Nanobody variants against an Actinomyces response regulator transcription factor

Target, possibly a single domain of the response regulator: MTLAPRSVSAPWRRPGRPRPGSARRELDVIAAAAEGLTTEEIATRLYISTSTVKTHLHSAQDRVGARNRVHLAVLAERAGLLG

Starting nanobody, numbered sequentially along its chain: EVQLVESGGGLVQPGGSLTLSCAASGFTVSDYLMAWYRQAPGKKRELVAGIFPDGGLDYMDSVKGRFTISRDNAKNSVYLQMNSLRAEDTAVYYCARIDRSRYRWSYEQHWGQGTLVTVSS

Folding the sequences together gives this model.
Amino acid sequence: MTLAPRSVSAPWRRPGRPRPGSARRELDVIAAAAEGLTTEEIATRLYISTSTVKTHLHSAQDRVGARNRVHLAVLAERAGLLG
Amino acid sequence: EVQLVESGGGLVQPGGSLTLSCAASGFTVSDYLMAWYRQAPGKKRELVAGIFPDGGLDYMDSVKGRFTISRDNAKNSVYLQMNSLRAEDTAVYYCARIDRSRYRWSYEQHWGQGTLVTVSS
């Protein structure tokens, strides 16, 4: 019996494409939140609206079943997404 | 060399419309986050709208439903359609290309020279 890889990494799939900037915004939002930046700080640093920051964080939490931002950061680190 | 040239600004009455254009050279607009920012006198530059490589759109709340960002890949250009203009929309509008910087969660930006929009009766 072959063990399947953990499914946590599948919802987070790292982009294999070299296109600059396009595949990183959601992951950059998660990483910035994990480092303690506020929604406003994330928006300013990543050149996106605060609405979009909030949407990305809520979508990520819902997709992986995170209970809050701290739990999201732990799950993202375990999946190797924060680098 | 990356170049961004804005055009289409001018004087318009409240309730009027303008289309801003951003002609890009030195890169392909669909490969990057492209955005419009604006800066009114005495205020900080603020994001107006953005379009991502995958076509995702981002708007500040005050322009939702009035402004539309788009791009034309054949012309390598980005547009901002501005409808129902208000005095508060008066600003210099800048086209920007946003690159991921070498530093974590940092983005670099390239700006055009700007085009002035004045909304006044």
């Amino acid at each position: 019996m072959t063990l399947a890889p953990r499914s946590v990494s599948a919802p987070w799939r790292r982009p294999g494409r070299p296109r600059p900037g396009s595949a990183r915004r959601e992951l950059d939002v998660i990483a910035a939140a994990a480092e303690g930046l506020t929604t406003e700080e994330i928006a300013t640093r990543l050149y996106i609206s605060t609405s979009t920051v909030k949407t990305h964080l809520h979508s990520a939490q819902d997709r992986v079943g995170a209970r809050n931002r701290v739990h999201l950061a732990v799950l993202a680190e375990r999946a190797g997404l924060l680098g | 060399e990356v170049q961004l040239v804005e055009s289409g600004g001018g004087l318009v009455q409240p309730g009027g419309s303008l289309t801003l254009s951003c002609a890009a050279s030195g890169f392909t607009v669909s490969d990057y986050l492209m955005a419009w920012y604006r800066q009114a006198p005495g205020k900080k530059r603020e994001l107006v709208a953005g379009i991502f490589p995958d076509g995702g759109l981002d708007y500040m709340d005050s322009v939702k439903g009035r402004f539309t960002i788009s791009r034309d890949n054949a012309k390598n250009s980005v547009y901002l359609q501005m409808n129902s203009l208000r005095a508060e929309d008066t600003a210099v509008y800048y086209c920007a290309r946003i690159d991921r910087s070498r530093y974590r969660w940092s983005y670099e930006q390239h700006w055009g020279q700007g085009t002035l929009v004045t909304v006044s009766s």

All complexes described here were modelled, and the binding outcomes drawn from them are predictions, not measurements.

1. Asp58Leu, in the binder's CDR2, made the modelled interaction much weaker than that of the starting design. The aspartate had rested against target Ser49, hydrogen bonding to its backbone and side chain and to target Thr52. Leucine is similar in shape, but its side chain cannot accept hydrogen bonds, which probably explains why the variant could not be placed reliably on the target.

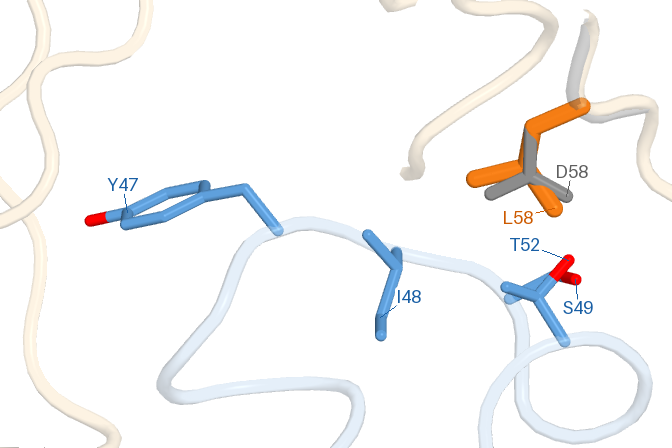
Asp58Leu laid onto the parent's pose near target Ser49 and Thr52, with the old side chain in gray, the new one in orange and target residues in blue. Only one of the repeated predictions is pictured each time, with dashes for its possible hydrogen bonds; only those that persist from model to model count as bonds in the text.

2. Leu33Pro, in CDR1, came out far behind the starting design in the prediction. Leu33 had only grazed target Leu46 and Tyr47, so its contacts did little to explain why the variant had no dependable binding mode. Proline restricts the backbone and lacks an amide hydrogen, and it may have distorted the end of the loop.

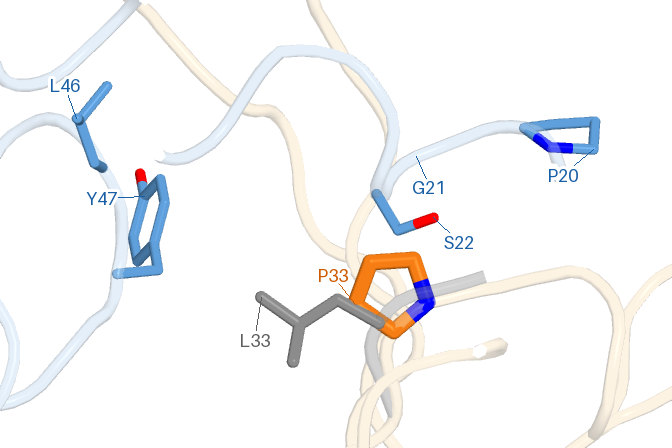
Leu33Pro, shown with target residues including Leu46 and Tyr47.

3. The CDR3 mutation Arg100Leu was predicted to weaken binding greatly. Arg100 had lain against target Arg24, bringing positive charges close together, yet removing that apparent repulsion left no credible complex. The arginine's reach or polar tip probably contributed more than the like charge cost.

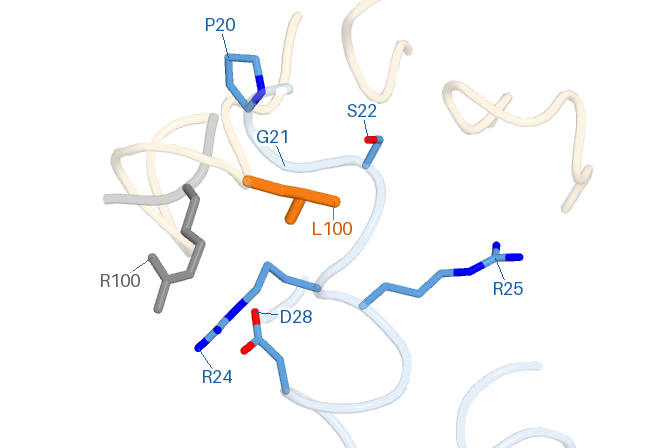
Arg100Leu laid onto the parent's pose, near target Arg24, Arg25 and Asp28.

4. With Asp58Glu in CDR2, the modelled interaction became far weaker. Glutamate kept the carboxylate through which aspartate had bonded to target Ser49 and Thr52, but the variant found no reliable placement. Charge alone was evidently insufficient, and the extra methylene may have carried the oxygens past their partners.

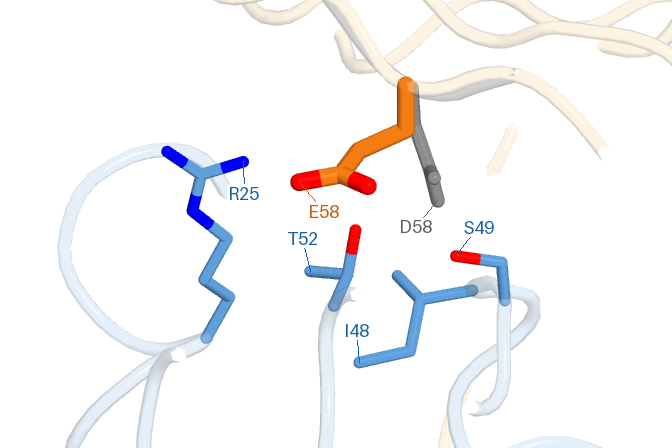
Asp58Glu superposed on the parent's pose, beside target Ile48, Ser49 and Thr52.

5. Gly56Tyr, in CDR2, was predicted to strengthen binding. Glycine had made no lasting contact, whereas tyrosine settled against target Arg25 and Thr52 and hydrogen bonded to the threonine. Nearby, binder Asp54 gained a salt bridge to target Arg25. The benefit plausibly came from both covering unused surface and engaging this neighbour. This design replaced the start as the parent sequence.

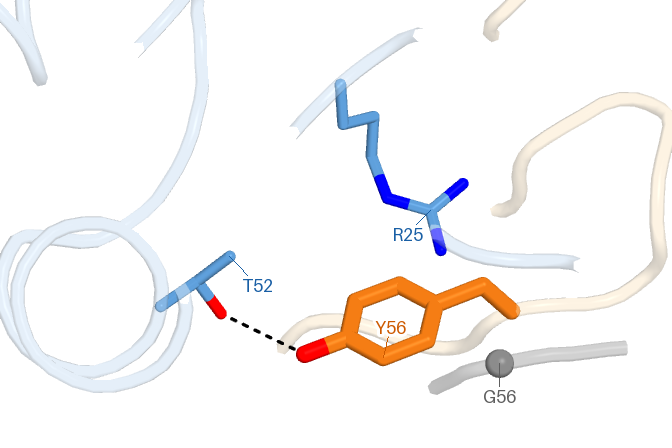
Gly56Tyr with target Arg25 and Thr52.

6. Leu33His, in CDR1, came out ahead of the parent sequence in the prediction. Where leucine had only brushed target Tyr47, histidine lay firmly against it, suggesting that a flat ring suited this aromatic neighbour. Elsewhere, binder Asp54 gained a hydrogen bond to the backbone of target Ser22, while binder Trp105 lost contact with target Arg45. The mutation was carried forward alongside Gly56Tyr.

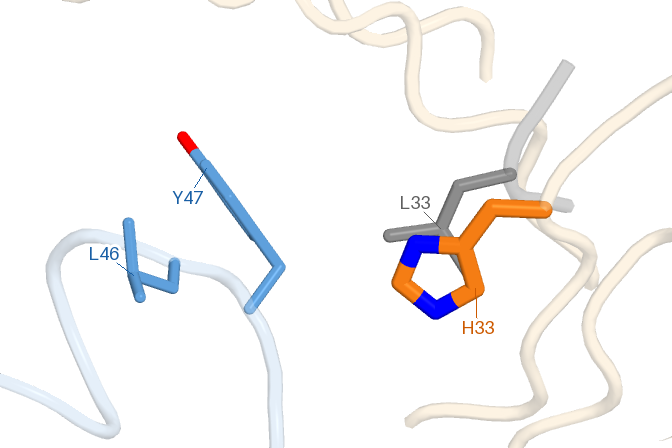
Leu33His beside target Leu46 and Tyr47.

7. Phe52Glu, in CDR2, weakened the modelled interaction. The phenyl ring had sat against target Arg25 and Ile48. Glutamate instead formed a salt bridge to Arg25, and binder His33 gained a hydrogen bond to the same arginine. However, binder Asp54 lost its links to target Ser22 and Arg25, and binder Tyr56 no longer lay against Arg25. The new charge pair appeared to displace an existing one while giving up nonpolar contact, and Phe52 was retained.

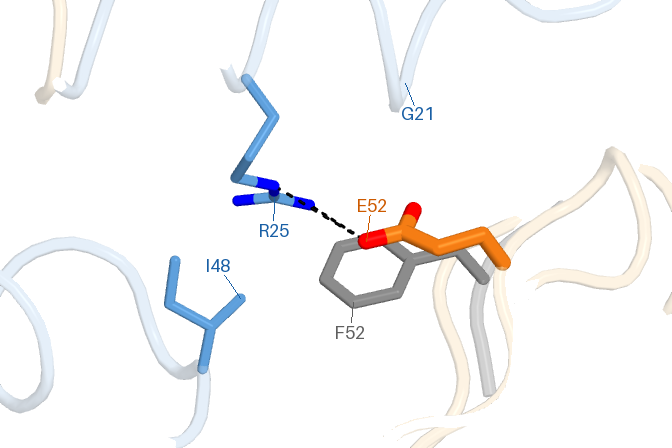
Phe52Glu with target Gly21, Arg25 and Ile48.

8. Trp105Leu and Gln109Pro, made together in CDR3, gave a stronger modelled interaction. Trp105 had touched the target in the starting design but had no consistent contact in the parent sequence. The smaller leucine fitted along a target helix at Asp28, Ala31, Ala32 and Glu35, where the alanines offer a small nonpolar patch. Pro109 gave up glutamine's hydrogen bond to target Tyr47 but stayed against the ring, and binder framework residue Tyr37 regained its starting contact with that tyrosine. Neither mutation was tested alone, so the gain could not be assigned to either. Both joined the parent sequence.

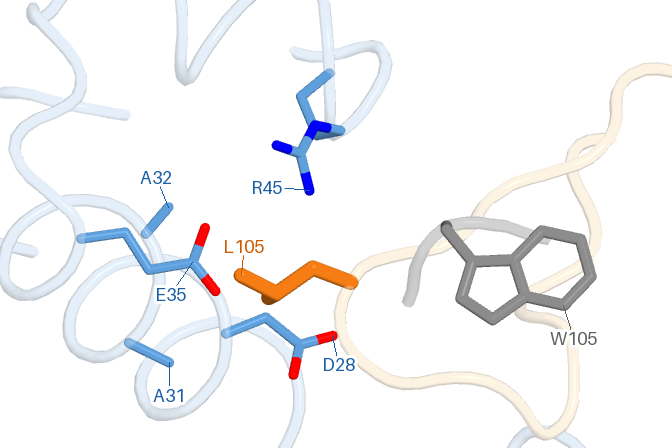
Trp105Leu, with the old binder laid onto the new pose, near target Asp28, Ala31, Ala32 and Glu35.

9. The CDR3 pair Arg100Asn and Arg104Gln fell behind in the prediction. In the parent sequence, Arg100 lay against target Arg24 and also formed a salt bridge with target Asp28, whereas the shorter, neutral asparagine scarcely reached Arg24. Arg104 had only skimmed target Gly83, and glutamine made no persistent contact. The binder shifted: its Asp58 gained contact with target Ile48, but its Tyr37 left target Tyr47 and its Leu105 left target Asp28 and Ala31. Losing the salt bridge was a plausible cause, although the mutations were not separated.

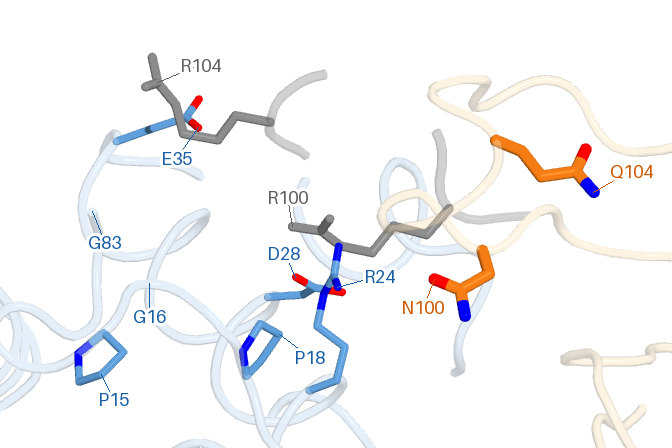
Arg100Asn and Arg104Gln, with target residues including Arg24, Asp28, Glu35 and Gly83.

10. Phe52Ile, in CDR2, was predicted to weaken binding. Isoleucine made only glancing contact with target Gly21 and Arg25, where phenylalanine had spanned Arg25 and Ile48. Binder Asp54 lost its salt bridge, and binder Tyr56 lost the contact it had by then made with target His56. New hydrogen bonds from binder His33 to the target Tyr47 backbone and from binder Asp54 to target Ser22 did not compensate, nor did binder Tyr107 settling against target Asp28. Taken with Phe52Glu, this suggested that the ring's reach and flat face mattered beyond simple hydrophobicity.

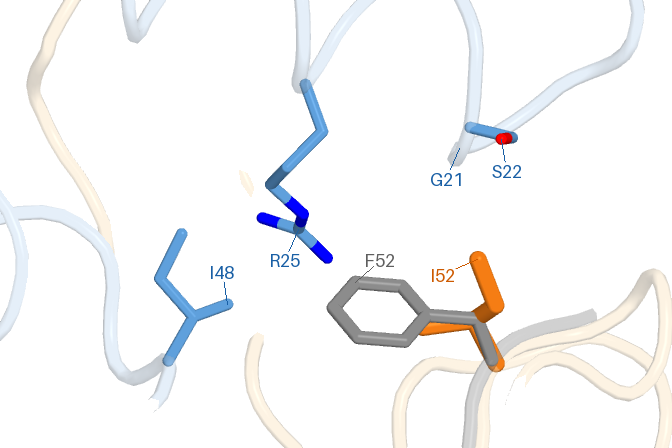
Phe52Ile among target Gly21, Ser22, Arg25 and Ile48.

11. Combining Asp58Pro in CDR2 with Arg104Asn in CDR3 made the modelled interaction much weaker. No trustworthy arrangement of the complex emerged. Proline could not reproduce the aspartate's hydrogen bonds to target Ser49 and Thr52, while Arg104 had little contact to lose. Earlier single mutations made position 58 the likelier cause, without ruling out position 104.

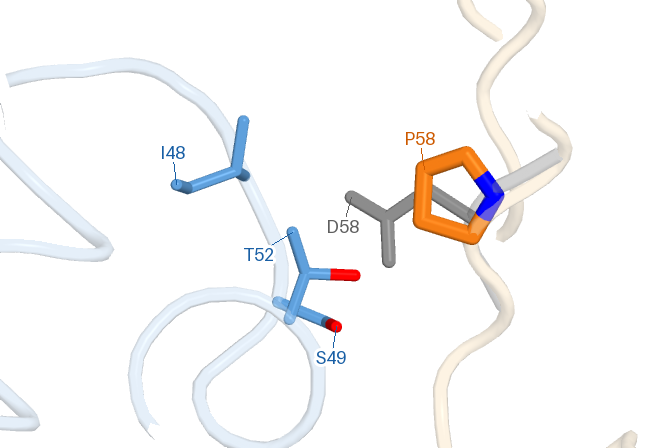
Asp58Pro laid onto the parent's pose, with target Ile48, Ser49 and Thr52.

12. The design carrying Asp54Ser in CDR2 and Arg104Gly in CDR3 came out far behind in the prediction. Neither new residue held a stable contact. Asp54's salt bridge to target Arg25 and its hydrogen bond to the target Ser22 backbone disappeared, as did Arg104's faint contact with target Gly83. Binder Tyr56 also parted from target His56, and binder Leu105 from target Ala31 and Ala32. The missing carboxylate may have loosened CDR2 and the glycine may have made CDR3 more flexible, but their shares in the loss were unresolved.

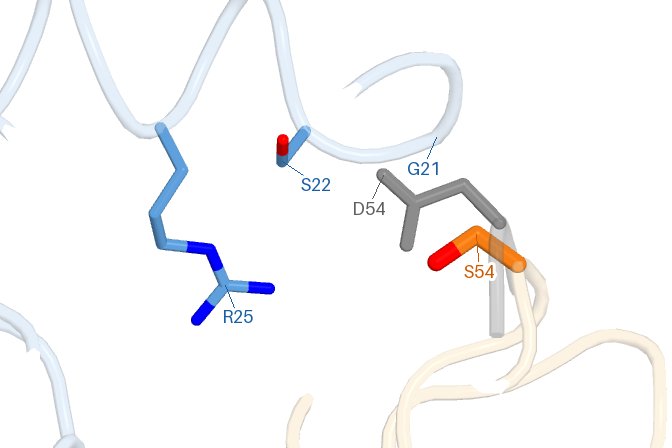
Asp54Ser with target Gly21, Ser22 and Arg25.

13. Asp58Asn, in CDR2, gave a weaker modelled interaction. Asparagine preserved the hydrogen bonds to the backbone and side chain of target Ser49, but touched target Thr52 without bonding to it. Binder Tyr56 also lost its hydrogen bond to Thr52. Keeping aspartate's length and some of its bonding probably made this milder than the earlier mutations at position 58, although the amide did not fully replace the carboxylate.

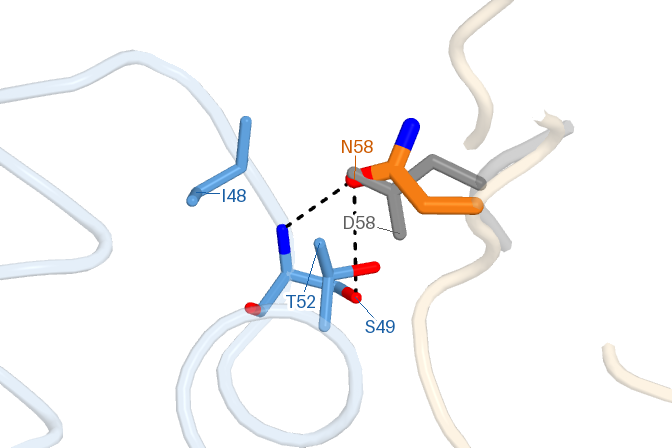
Asp58Asn beside target Ile48, Ser49 and Thr52.

14. Tyr59His in CDR2 and Tyr107Leu in CDR3 were together predicted to weaken binding. Position 59 made only marginal contact with target Ser49 before and after. Leu107 remained against target Leu46 and Tyr47 but could not supply tyrosine's hydrogen bond to target Asp28. That bond was the clearest loss, though an effect of His59 could not be excluded.

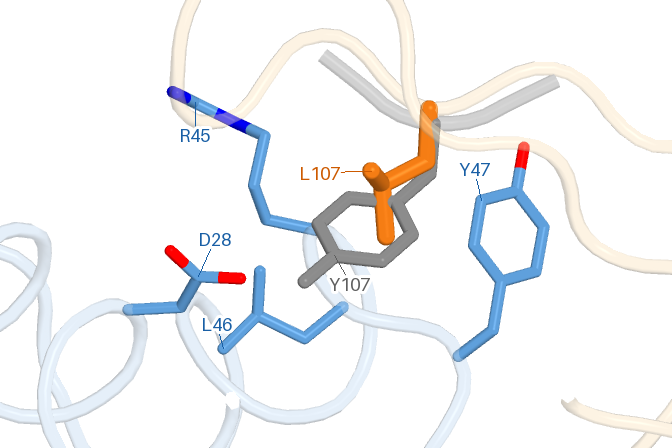
Tyr107Leu with target Asp28, Arg45, Leu46 and Tyr47.

15. With Asp58Trp in CDR2 and Tyr107Trp in CDR3, the design fell far behind the parent sequence in the prediction. Its placement was too uncertain for new contacts to be read. Bulky indoles had replaced both the aspartate that bonded to target Ser49 and Thr52 and the tyrosine that bonded to target Asp28. The sensitivity of position 58 could have accounted for the result, so little could be concluded about Trp107.

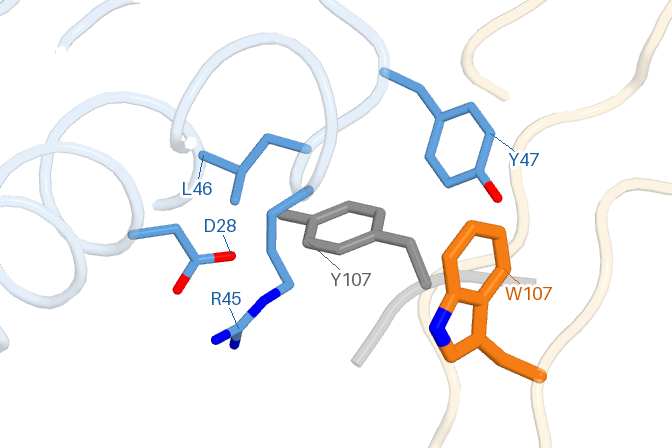
Tyr107Trp superposed on the parent's pose, near target Asp28, Leu46 and Tyr47.

16. Tyr56Gln, in CDR2, left predicted binding about the same. Tyrosine had lain across target Arg25, Thr52 and His56 and hydrogen bonded to Thr52. Glutamine exchanged all of this for a hydrogen bond to Arg25. The ring therefore seemed dispensable when a polar side chain could reach the target another way. The parent sequence kept Tyr56.

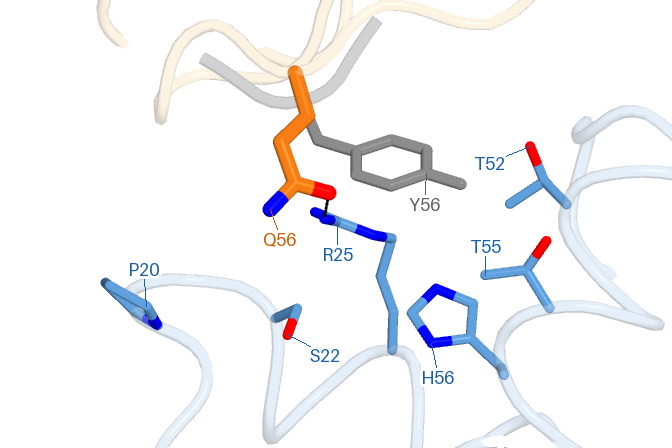
Tyr56Gln, with target residues including Arg25, Thr52 and His56.

17. Asp58Ile, in CDR2, was predicted to weaken binding severely. As with leucine, no convincing complex resulted. A branched hydrocarbon probably left target Ser49 and Thr52 without the hydrogen-bond partner that aspartate had provided.

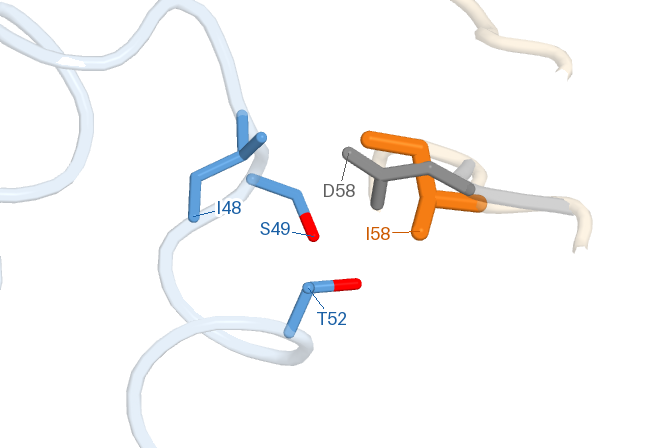
Asp58Ile laid onto the parent's pose, beside target Ile48, Ser49 and Thr52.

The best overall was design 8, which carried Leu33His, Gly56Tyr, Trp105Leu and Gln109Pro. It came out far ahead of the starting design in the prediction, and its interface was modelled with confidence.

Its sequence was: EVQLVESGGGLVQPGGSLTLSCAASGFTVSDYHMAWYRQAPGKKRELVAGIFPDGYLDYMDSVKGRFTISRDNAKNSVYLQMNSLRAEDTAVYYCARIDRSRYRLSYEPHWGQGTLVTVSS

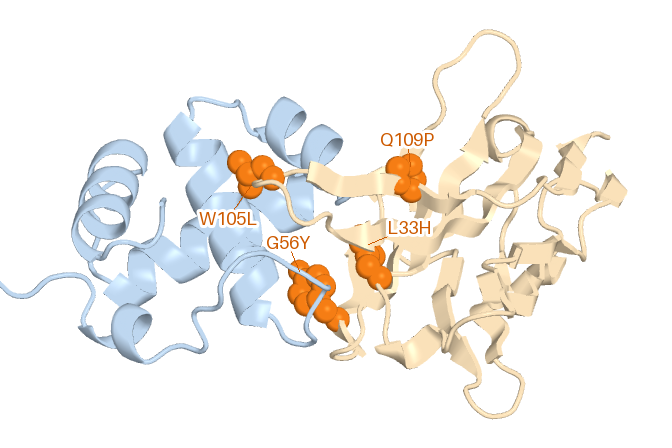
The whole final complex, with the target in pale blue, the binder in pale orange and the side chains that differ from the start as orange spheres.

Against this target, the predictions most clearly favored aspartate at binder position 58, where a short carboxylate bonded to target Ser49 and Thr52. Around target Arg25, they favored an aromatic ring at binder position 52 and either tyrosine or glutamine at 56. Binder Asp54 supplied the salt bridge there, although it was only ever changed alongside another residue.

Target Tyr47 was the other focus, surrounded by binder His33, Tyr37, Ile98, Tyr107 and Pro109, with histidine preferred to leucine at 33. Along the target helix from Arg24 to Glu35, the predictions favored arginine at binder position 100 and, on the evidence of paired mutations, a compact nonpolar leucine at 105 and a tyrosine at 107 able to bond to target Asp28. In the binder framework, Leu47 lay against target Ile48 and Ser49, and Lys64 hydrogen bonded to target Ser51, but neither was varied.

The predictions argued against longer, neutral or nonpolar replacements for binder Asp58, against proline at 33, and against removing Arg100 merely because a like charge lay nearby. They also disfavored giving up the ring at 52, even in exchange for a new salt bridge.